# Minibinder designs against Pseudoalteromonas TonB

The target is the energy transducer TonB from Pseudoalteromonas.

Target sequence: MKALYFIFPMTALLSACSSTTDSSEDISKLNYLDLSTPELRDTEKEYWLNKKRVEPIYPAKAAKKGITGCVELVTVINSQGKAQGYKVISSYPEGVFDQSSLKAVKLWRWKAAPQNTNKQPVLTNIRLDYSLTPKPTGEEYLKNCPARKFYY

Starting minibinder: QILLFQYMNPDNYERGIVAYFYEYDKKTGKVYIVYIDKNGKITKEEVSEEFKKAILEEYKDWIEEEQ

Structure prediction before any mutation:
Amino acid sequence: MKALYFIFPMTALLSACSSTTDSSEDISKLNYLDLSTPELRDTEKEYWLNKKRVEPIYPAKAAKKGITGCVELVTVINSQGKAQGYKVISSYPEGVFDQSSLKAVKLWRWKAAPQNTNKQPVLTNIRLDYSLTPKPTGEEYLKNCPARKFYY
Amino acid sequence: QILLFQYMNPDNYERGIVAYFYEYDKKTGKVYIVYIDKNGKITKEEVSEEFKKAILEEYKDWIEEEQ
């Protein structure tokens, strides 16, 4: 049993889980212009435009059980037009849709707007709603997944 | 029964998309994403090979039950 946890030292609590990848998820260590609030949505388009979006994969177990929900997160659009780092702002049900949302966002691509010649990194807000037909009507769903103000 | 998945983001909202689902064609091995807009119009796109593998892995047990 010697040294088995030096590769996966998370069980050691103070382990070297500060691996090469753990800082890539922490947006607090990134440089960006914060455009993640609703009033700044049009300002975000002055920096980055959508290039490619991939739909999240609905978790099969959740779909089979009729579980619906939502995830709100922030991520940095980096100078390469890719998502870098993240922070989950809210998630309902907790932990059900987070990984599917993160996997999708990592495949999203943006292109720099013409005036964004410096490829300025920005923080953006993303809300993903997971619903099934027929539409979820539960009071608990509506309380936890309120309509977004950015609906046009 | 076909389950219609939905999520709301600015791109889908601008496109008028209200639902989507995946179709798996066992004869060709291709997976498509099928979009439904607010007017009921349907568009279909083949997904990338990498995304296809992720979809088929997530739904492998469901696909076997449908055989």
């Amino acid at each position: 049993m010697k040294a088995l946890y030096f590769i996966f030292p998370m069980t050691a609590l103070l382990s070297a889980c500060s691996s090469t990848t753990d800082s890539s998820e922490d947006i607090s260590k990134l440089n960006y212009l914060d455009l993640s609030t609703p009033e700044l949505r049009d300002t975000e388009k002055e920096y980055w435009l959508n290039k490619k979006r991939v739909e999240p994969i609905y978790p099969a177990k959740a779909a089979k059980k009729g579980i619906t929900g939502c995830v709100e997160l922030v991520t940095v659009i980096n100078s390469q037009g890719k998502a870098q780092g993240y922070k989950v702002i809210s998630s309902y049900p907790e932990g059900v849709f987070d990984q599917s949302s993160l996997k999708a966002v990592k495949l999203w691509r943006w292109k720099a707007a013409p005036q964004n010649t410096n490829k300025q990194p920005v923080l953006t807000n993303i809300r993903l709603d997971y619903s099934l037909t027929p539409k979820p009507t539960g009071e608990e769903y509506l309380k936890n997944c309120p309509a977004r103000k950015f609906y046009y | 029964q076909i389950l219609l998945f939905q999520y709301m983001n600015p791109d889908n909202y601008e496109r008028g998309i209200v639902a989507y689902f995946y179709e798996y064609d066992k004869k060709t091995g291709k997976v498509y994403i099928v979009y439904i807009d607010k007017n009921g119009k349907i568009t279909k796109e083949e997904v990338s090979e990498e995304f296809k593998k992720a979809i088929l892995e997530e739904y492998k047990d469901w696909i076997e039950e449908e055989q």

All structures and binding outcomes here are computed rather than measured.

## 1. Y22V and E58I

Editing the binder's second strand (Y22V) and helix (E58I) together is predicted to weaken binding greatly. In the starting baseline, Y22 hydrogen-bonds to the backbone of target P56, while E58 lies against target I57, P59 and A60 and bonds to the A60 backbone. Neither new side chain can hydrogen-bond, but the complex cannot be modelled reliably, and the edits' effects cannot be separated.

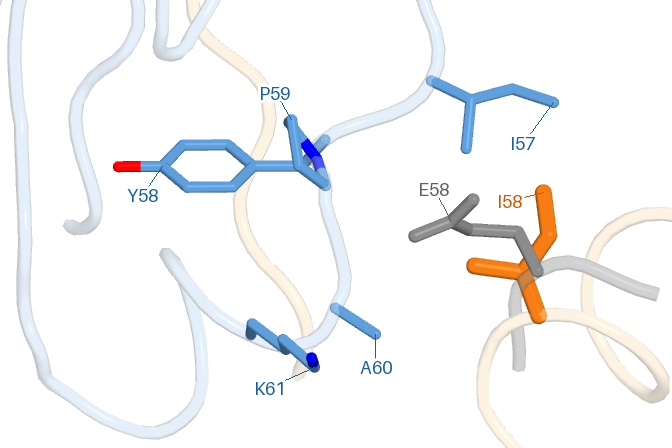
E58I near target I57 to K61, with the old side chain gray, the new one orange and target residues blue. The close-ups each come from a single predicted structure, whose polar contacts are dashed; the description keeps to bonds found in a majority of the models.

## 2. A54L and D61E

The helix edits A54L and D61E are expected to enhance affinity, and this design becomes the baseline. A54 only grazes target I57, whereas leucine also brushes target L107. Position 61 has no lasting contact before or after. Extra hydrophobic reach may help, but the binder also shifts, and neither edit can be credited alone.

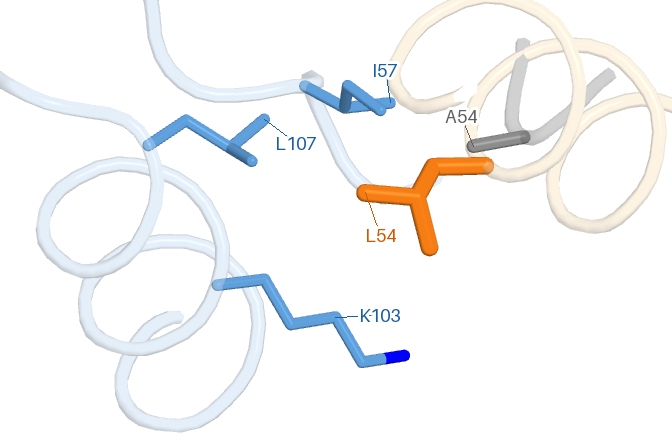
A54L with target I57, K103 and L107.

## 3. Q6L

Q6L, in the first strand, is predicted to be neutral, so the baseline stands. Glutamine has no steady partner here, and leucine only skims target S131 and L132, probably burying too little surface to matter.

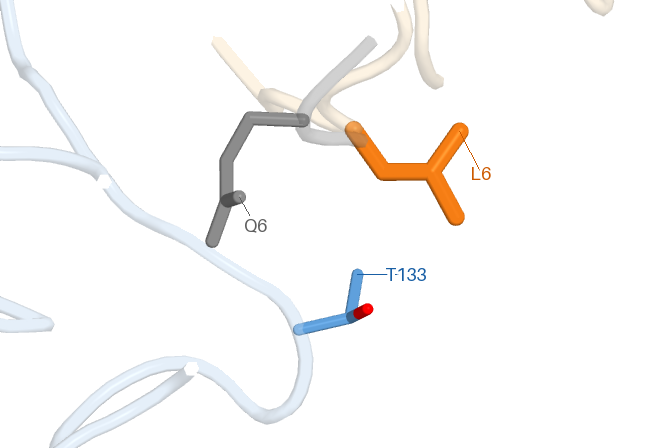
Q6L near target T133, with the old binder overlaid on the new pose.

## 4. I55L

With I55L in the helix, predicted binding is essentially unchanged, and the edit is not kept. Both isomers rest against target I57, suggesting that either branched hydrocarbon can serve this contact.

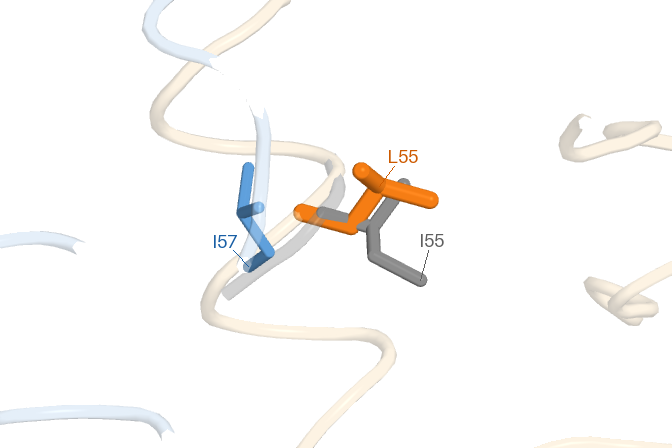
I55L beside target I57.

## 5. Y20K and Y22R

The design with Y20K and Y22R, both in the second strand, is expected to be a much weaker binder. K20 still lies against target E55 and adds a salt bridge, but loses tyrosine's hydrogen bond to the target P56 backbone. R22 replaces light contacts with bonds to the backbone of both residues. These polar gains may not repay the cost of desolvating flexible, charged side chains and giving up the rings.

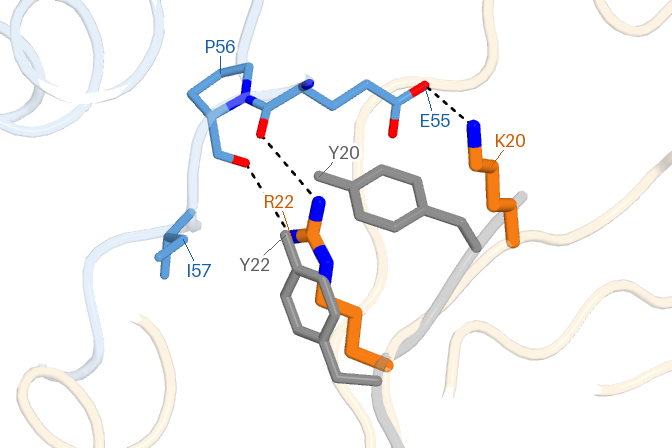
Y20K and Y22R with target E55, P56 and I57.

## 6. Y35R

Y35R, in the third strand, is predicted to be neutral and is not carried forward. A faint contact with target E55 becomes a salt bridge, and binder N9 meets target Y151 as the pose shifts. The charge pair perhaps only offsets the water it displaces.

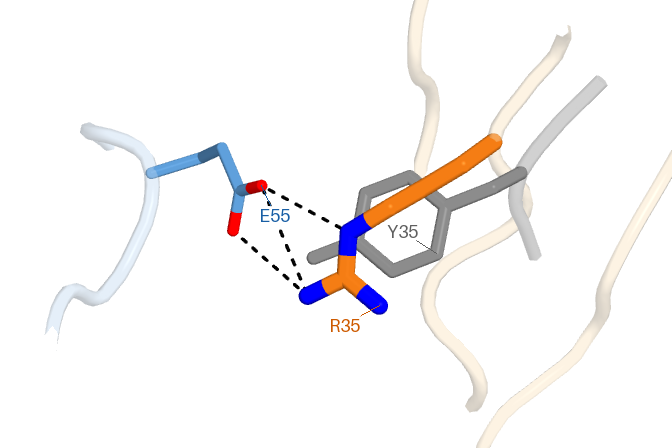
Y35R beside target E55.

## 7. Y22W

Y22W is predicted to strengthen binding greatly and joins the baseline. Tyrosine only brushes target E55, P56 and I57, whereas tryptophan settles against E55. The binder repositions, bringing its M8 onto target E55, its Y13 onto target R53 and its N12 into a hydrogen bond with the target R148 backbone. The broader ring probably fills space that tyrosine leaves open.

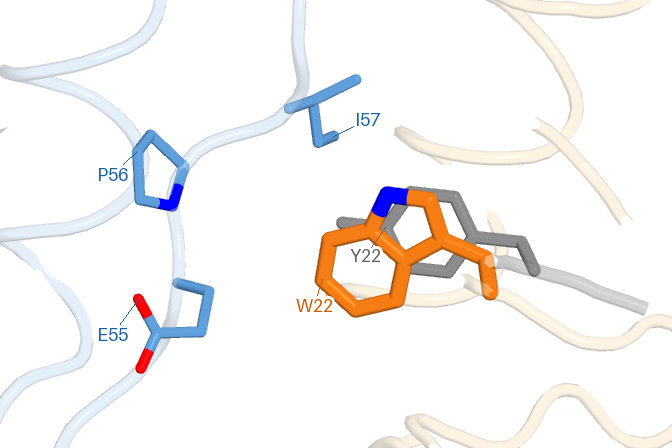
Y22W with target E55, P56 and I57.

## 8. Q6R and Y59K

Combining Q6R in the first strand with Y59K in the helix is predicted to be strongly deleterious. In the baseline, Q6 now rests on target Y58, while Y59 covers target I57 and A60 and hydrogen-bonds to the Y58 backbone. The variant has no reliable pose. Positive charge may suit this largely nonpolar surface poorly, though either edit could be responsible.

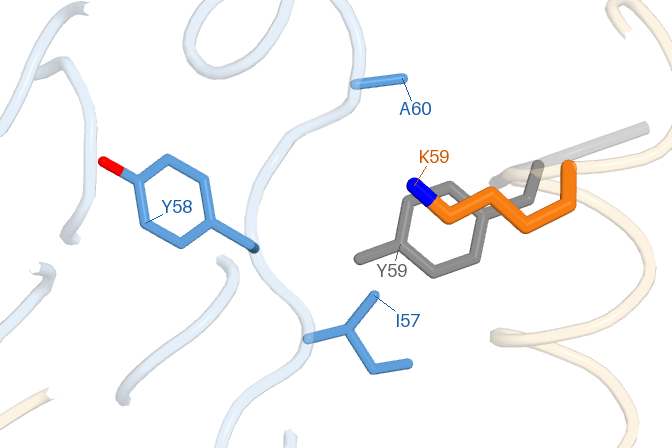
Y59K near target I57, Y58 and A60, with the variant overlaid on the baseline pose.

## 9. E14K and F51H

With E14K in a loop and F51H in the helix, the design is predicted to bind worse. Position 14 loses its light contact with target Y151. H51 keeps phenylalanine's contacts with target V54, I57 and L107 and adds a hydrogen bond to the E55 backbone, but binder Y7 leaves target L132 to P134. A polar ring may fit the hydrophobic patch less well, although the charge reversal could also contribute.

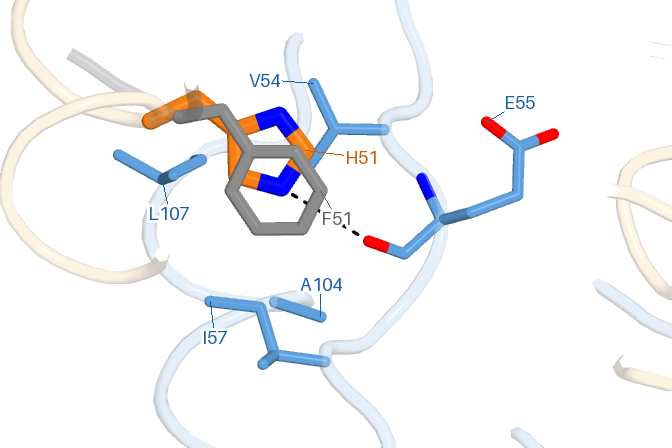
F51H among target V54, E55, I57, A104 and L107.

## 10. Y13L

The loop edit Y13L is expected to reduce affinity. Tyrosine lies against target R53, while leucine finds no stable partner, and binder Y7 loses its backbone pairing with target S131. An aromatic face probably suits arginine's flat, charged end better than an aliphatic group does.

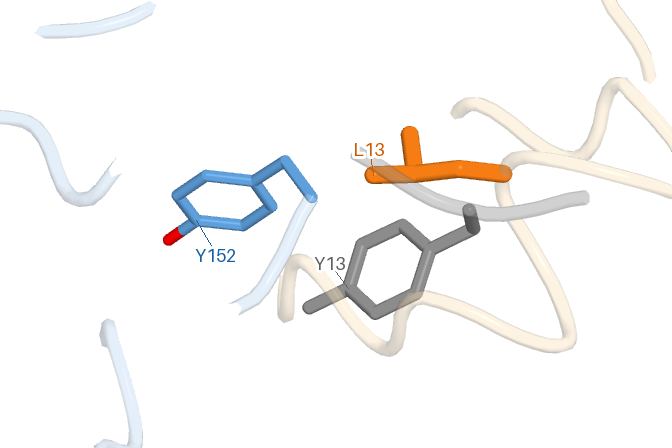
Y13L near target Y152, with the old binder overlaid on the new pose.

## 11. Q6G and Y20L

The strand edits Q6G and Y20L are predicted to weaken binding sharply. Glycine gives up glutamine's contact with target Y58, while L20, like tyrosine, touches target E55. Binder L4 leaves target Y58 and A63, and a new salt bridge from binder D11 to target R53 does not compensate. Glycine may loosen the strand, but its effect is not isolated.

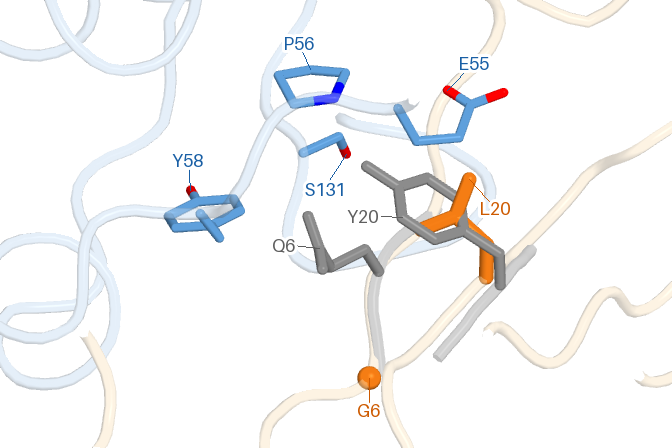
Q6G and Y20L with target E55, P56, Y58 and S131.

## 12. L4Y

L4Y, in the N-terminal loop, is expected to give a much weaker binder. Leucine nestles among target Y58, A63 and L132, but tyrosine merely grazes target T133. Binder F5 moves onto Y58, and binder Y7 leaves target S131 and L132. The ring seems a poor match for leucine's niche.

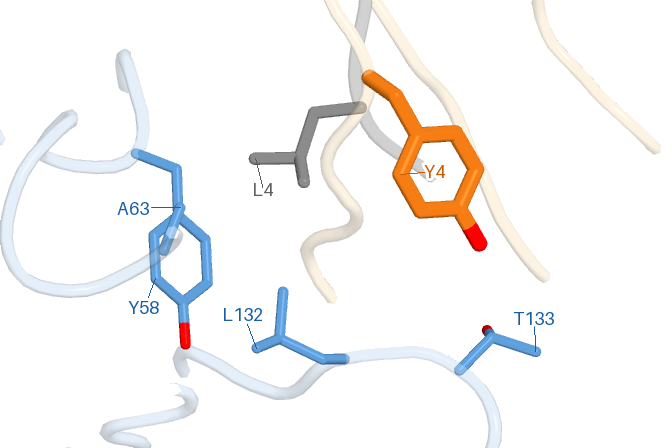
L4Y with target Y58, A63, L132 and T133.

## 13. L4K

L4K is predicted to bind far worse. Lysine leaves the same niche, only skimming target L132 and T133, and binder Y7 loses its backbone pairing with target S131. Together with L4Y, this suggests that a compact, nonpolar side chain here holds the neighbouring strand in place.

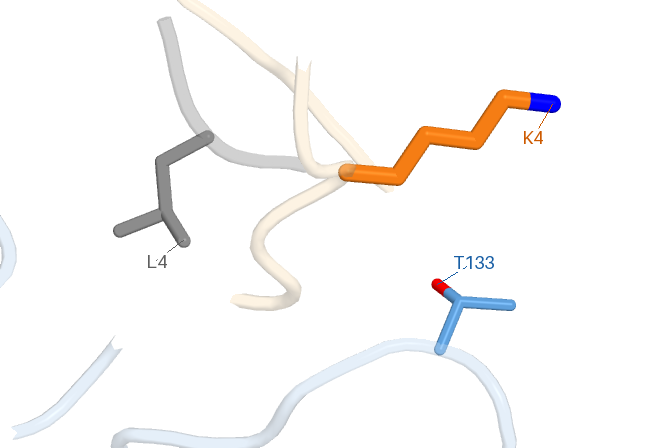
L4K near target T133, with the old binder overlaid on the new pose.

## 14. W62E

The helix edit W62E is predicted to be deleterious. Tryptophan covers target A60 and K64, whereas glutamate scarcely reaches A60 and forms no salt bridge with K64. Binder L4 also leaves target Y58 and A63. The site appears to need broad packing more than an opposite charge.

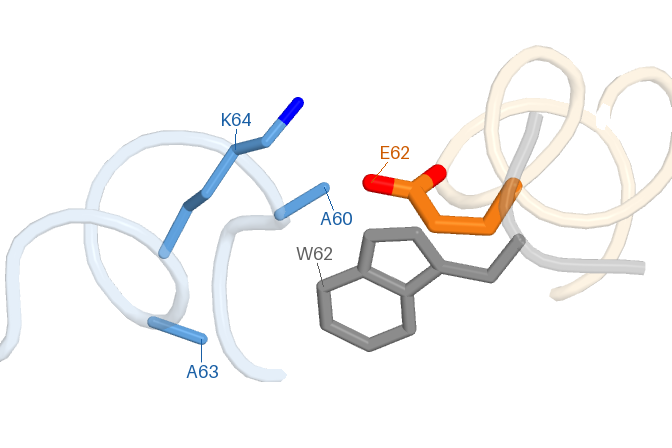
W62E with target A60, A63 and K64.

## 15. I55M

I55M is expected to reduce affinity greatly. Methionine contacts target I57 just as isoleucine does, so the local contact does not explain the loss. The binder shifts, with its L4 leaving target A63 and its Y7 leaving target L132 and T133. Since leucine is tolerated in an earlier baseline, shape may matter here beyond hydrophobicity.

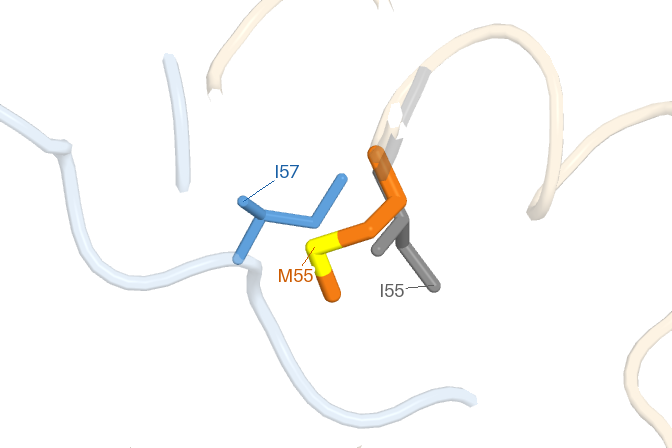
I55M beside target I57.

## 16. E58I

On its own, E58I is predicted to weaken binding substantially. Isoleucine keeps the contact with target I57 but loses P59, A60 and the hydrogen bond to the A60 backbone. Binder W62 also leaves A60. Glutamate probably anchors the helix by accepting a bond from the backbone NH, so this edit could account for much of the loss in design 1.

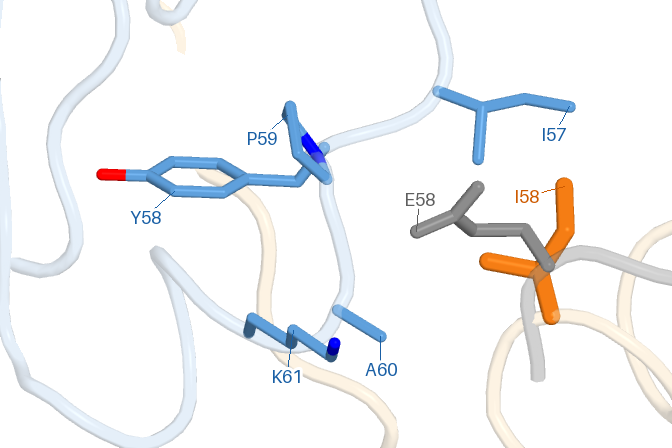
E58I alongside target I57, Y58, P59, A60 and K61.

## 17. Y13W

Y13W is predicted to be beneficial, and the baseline takes it on. Tryptophan lies against target R53 as tyrosine does, although binder M8 leaves target E55 and binder N12 loses its bond to target R148. A larger aromatic face may engage arginine better, consistent with leucine's lost contact at this position.

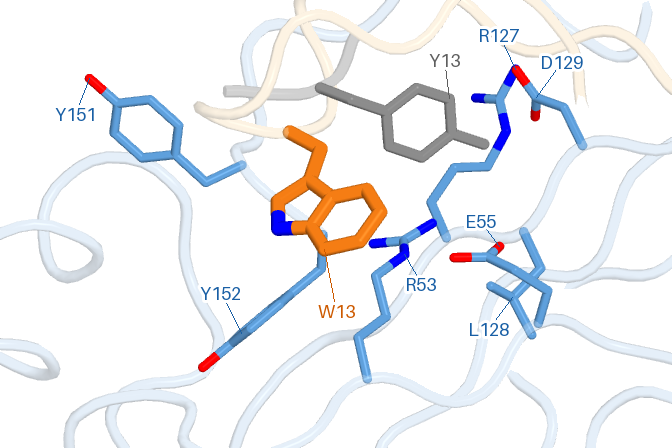
Y13W with target R53, E55, D129, Y151 and Y152.

## 18. I55T and Y59L

The helix pair I55T and Y59L is expected to make a far weaker binder. Both positions still touch target I57, but L59 loses target A60 and the hydrogen bond to the target Y58 backbone. Binder Y35 also loses its bond to target E55. The missing tyrosine hydroxyl and threonine's smaller nonpolar surface are both plausible causes.

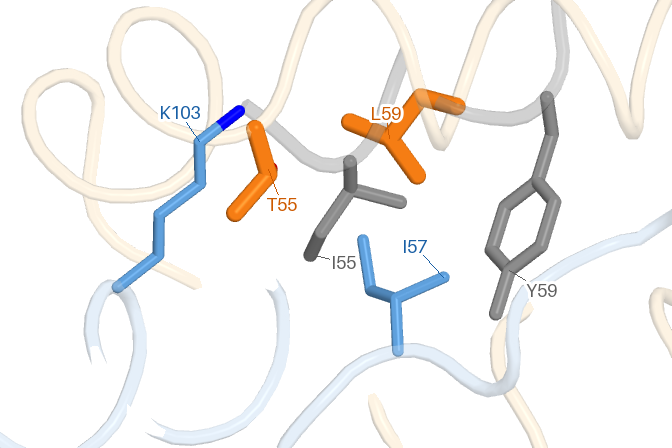
I55T and Y59L near target I57 and K103, with the old binder overlaid on the new pose.

## 19. D11S

D11S, in a loop, is predicted to bind worse. Aspartate only brushes target Y151, while serine contacts target Y152 and hydrogen-bonds to its backbone. However, the shifted pose takes binder W13 off target R53 and binder Y7 off target S131, which may outweigh the local gain.

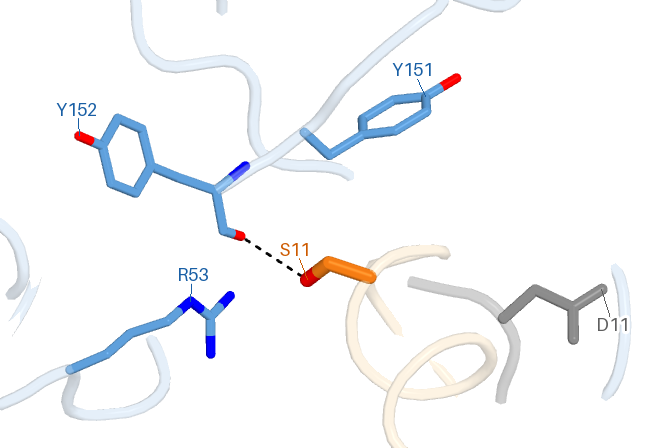
D11S with target R53, Y151 and Y152, with the old binder overlaid on the new pose.

## The resulting design

Design 17 is the best overall, carrying Y13W, Y22W, A54L and D61E. It is predicted to bind far better than the starting design, with a confidently modelled interface.

Final sequence: QILLFQYMNPDNWERGIVAYFWEYDKKTGKVYIVYIDKNGKITKEEVSEEFKKLILEEYKEWIEEEQ

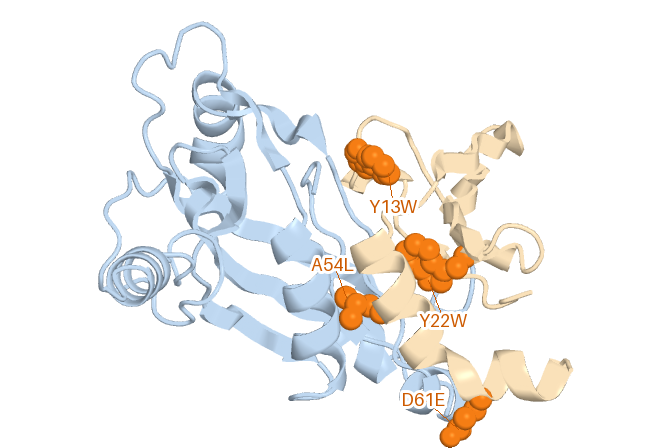
The final complex, with the target pale blue, the binder pale orange and side chains that differ from the start as orange spheres.

## What this target wants

The predictions favor aromatic packing along the target loop from R53 to P59. Tryptophan is preferred at binder 13, against R53, and at binder 22, against E55 and I57. Binder Y20, I33 and Y35 also surround E55, where added salt bridges bring no predicted gain.

On the binder helix, the models favor hydrophobic F51 against target V54, I57 and L107, isoleucine or leucine at 55, and W62 over target A60 and K64. E58 and Y59 combine packing with hydrogen bonds to the target backbone, though the evidence for F51 and Y59 comes only from paired edits. Near the N-terminus, leucine at binder 4 suits target Y58, A63 and L132, while binder Y7 pairs with the backbone of target S131.

The predictions disfavor tyrosine or lysine at binder 4, leucine at 13, methionine at 55, isoleucine at 58 and glutamate at 62. They also caution against gaining a local polar bond at the price of displacing L4, Y7 or W13.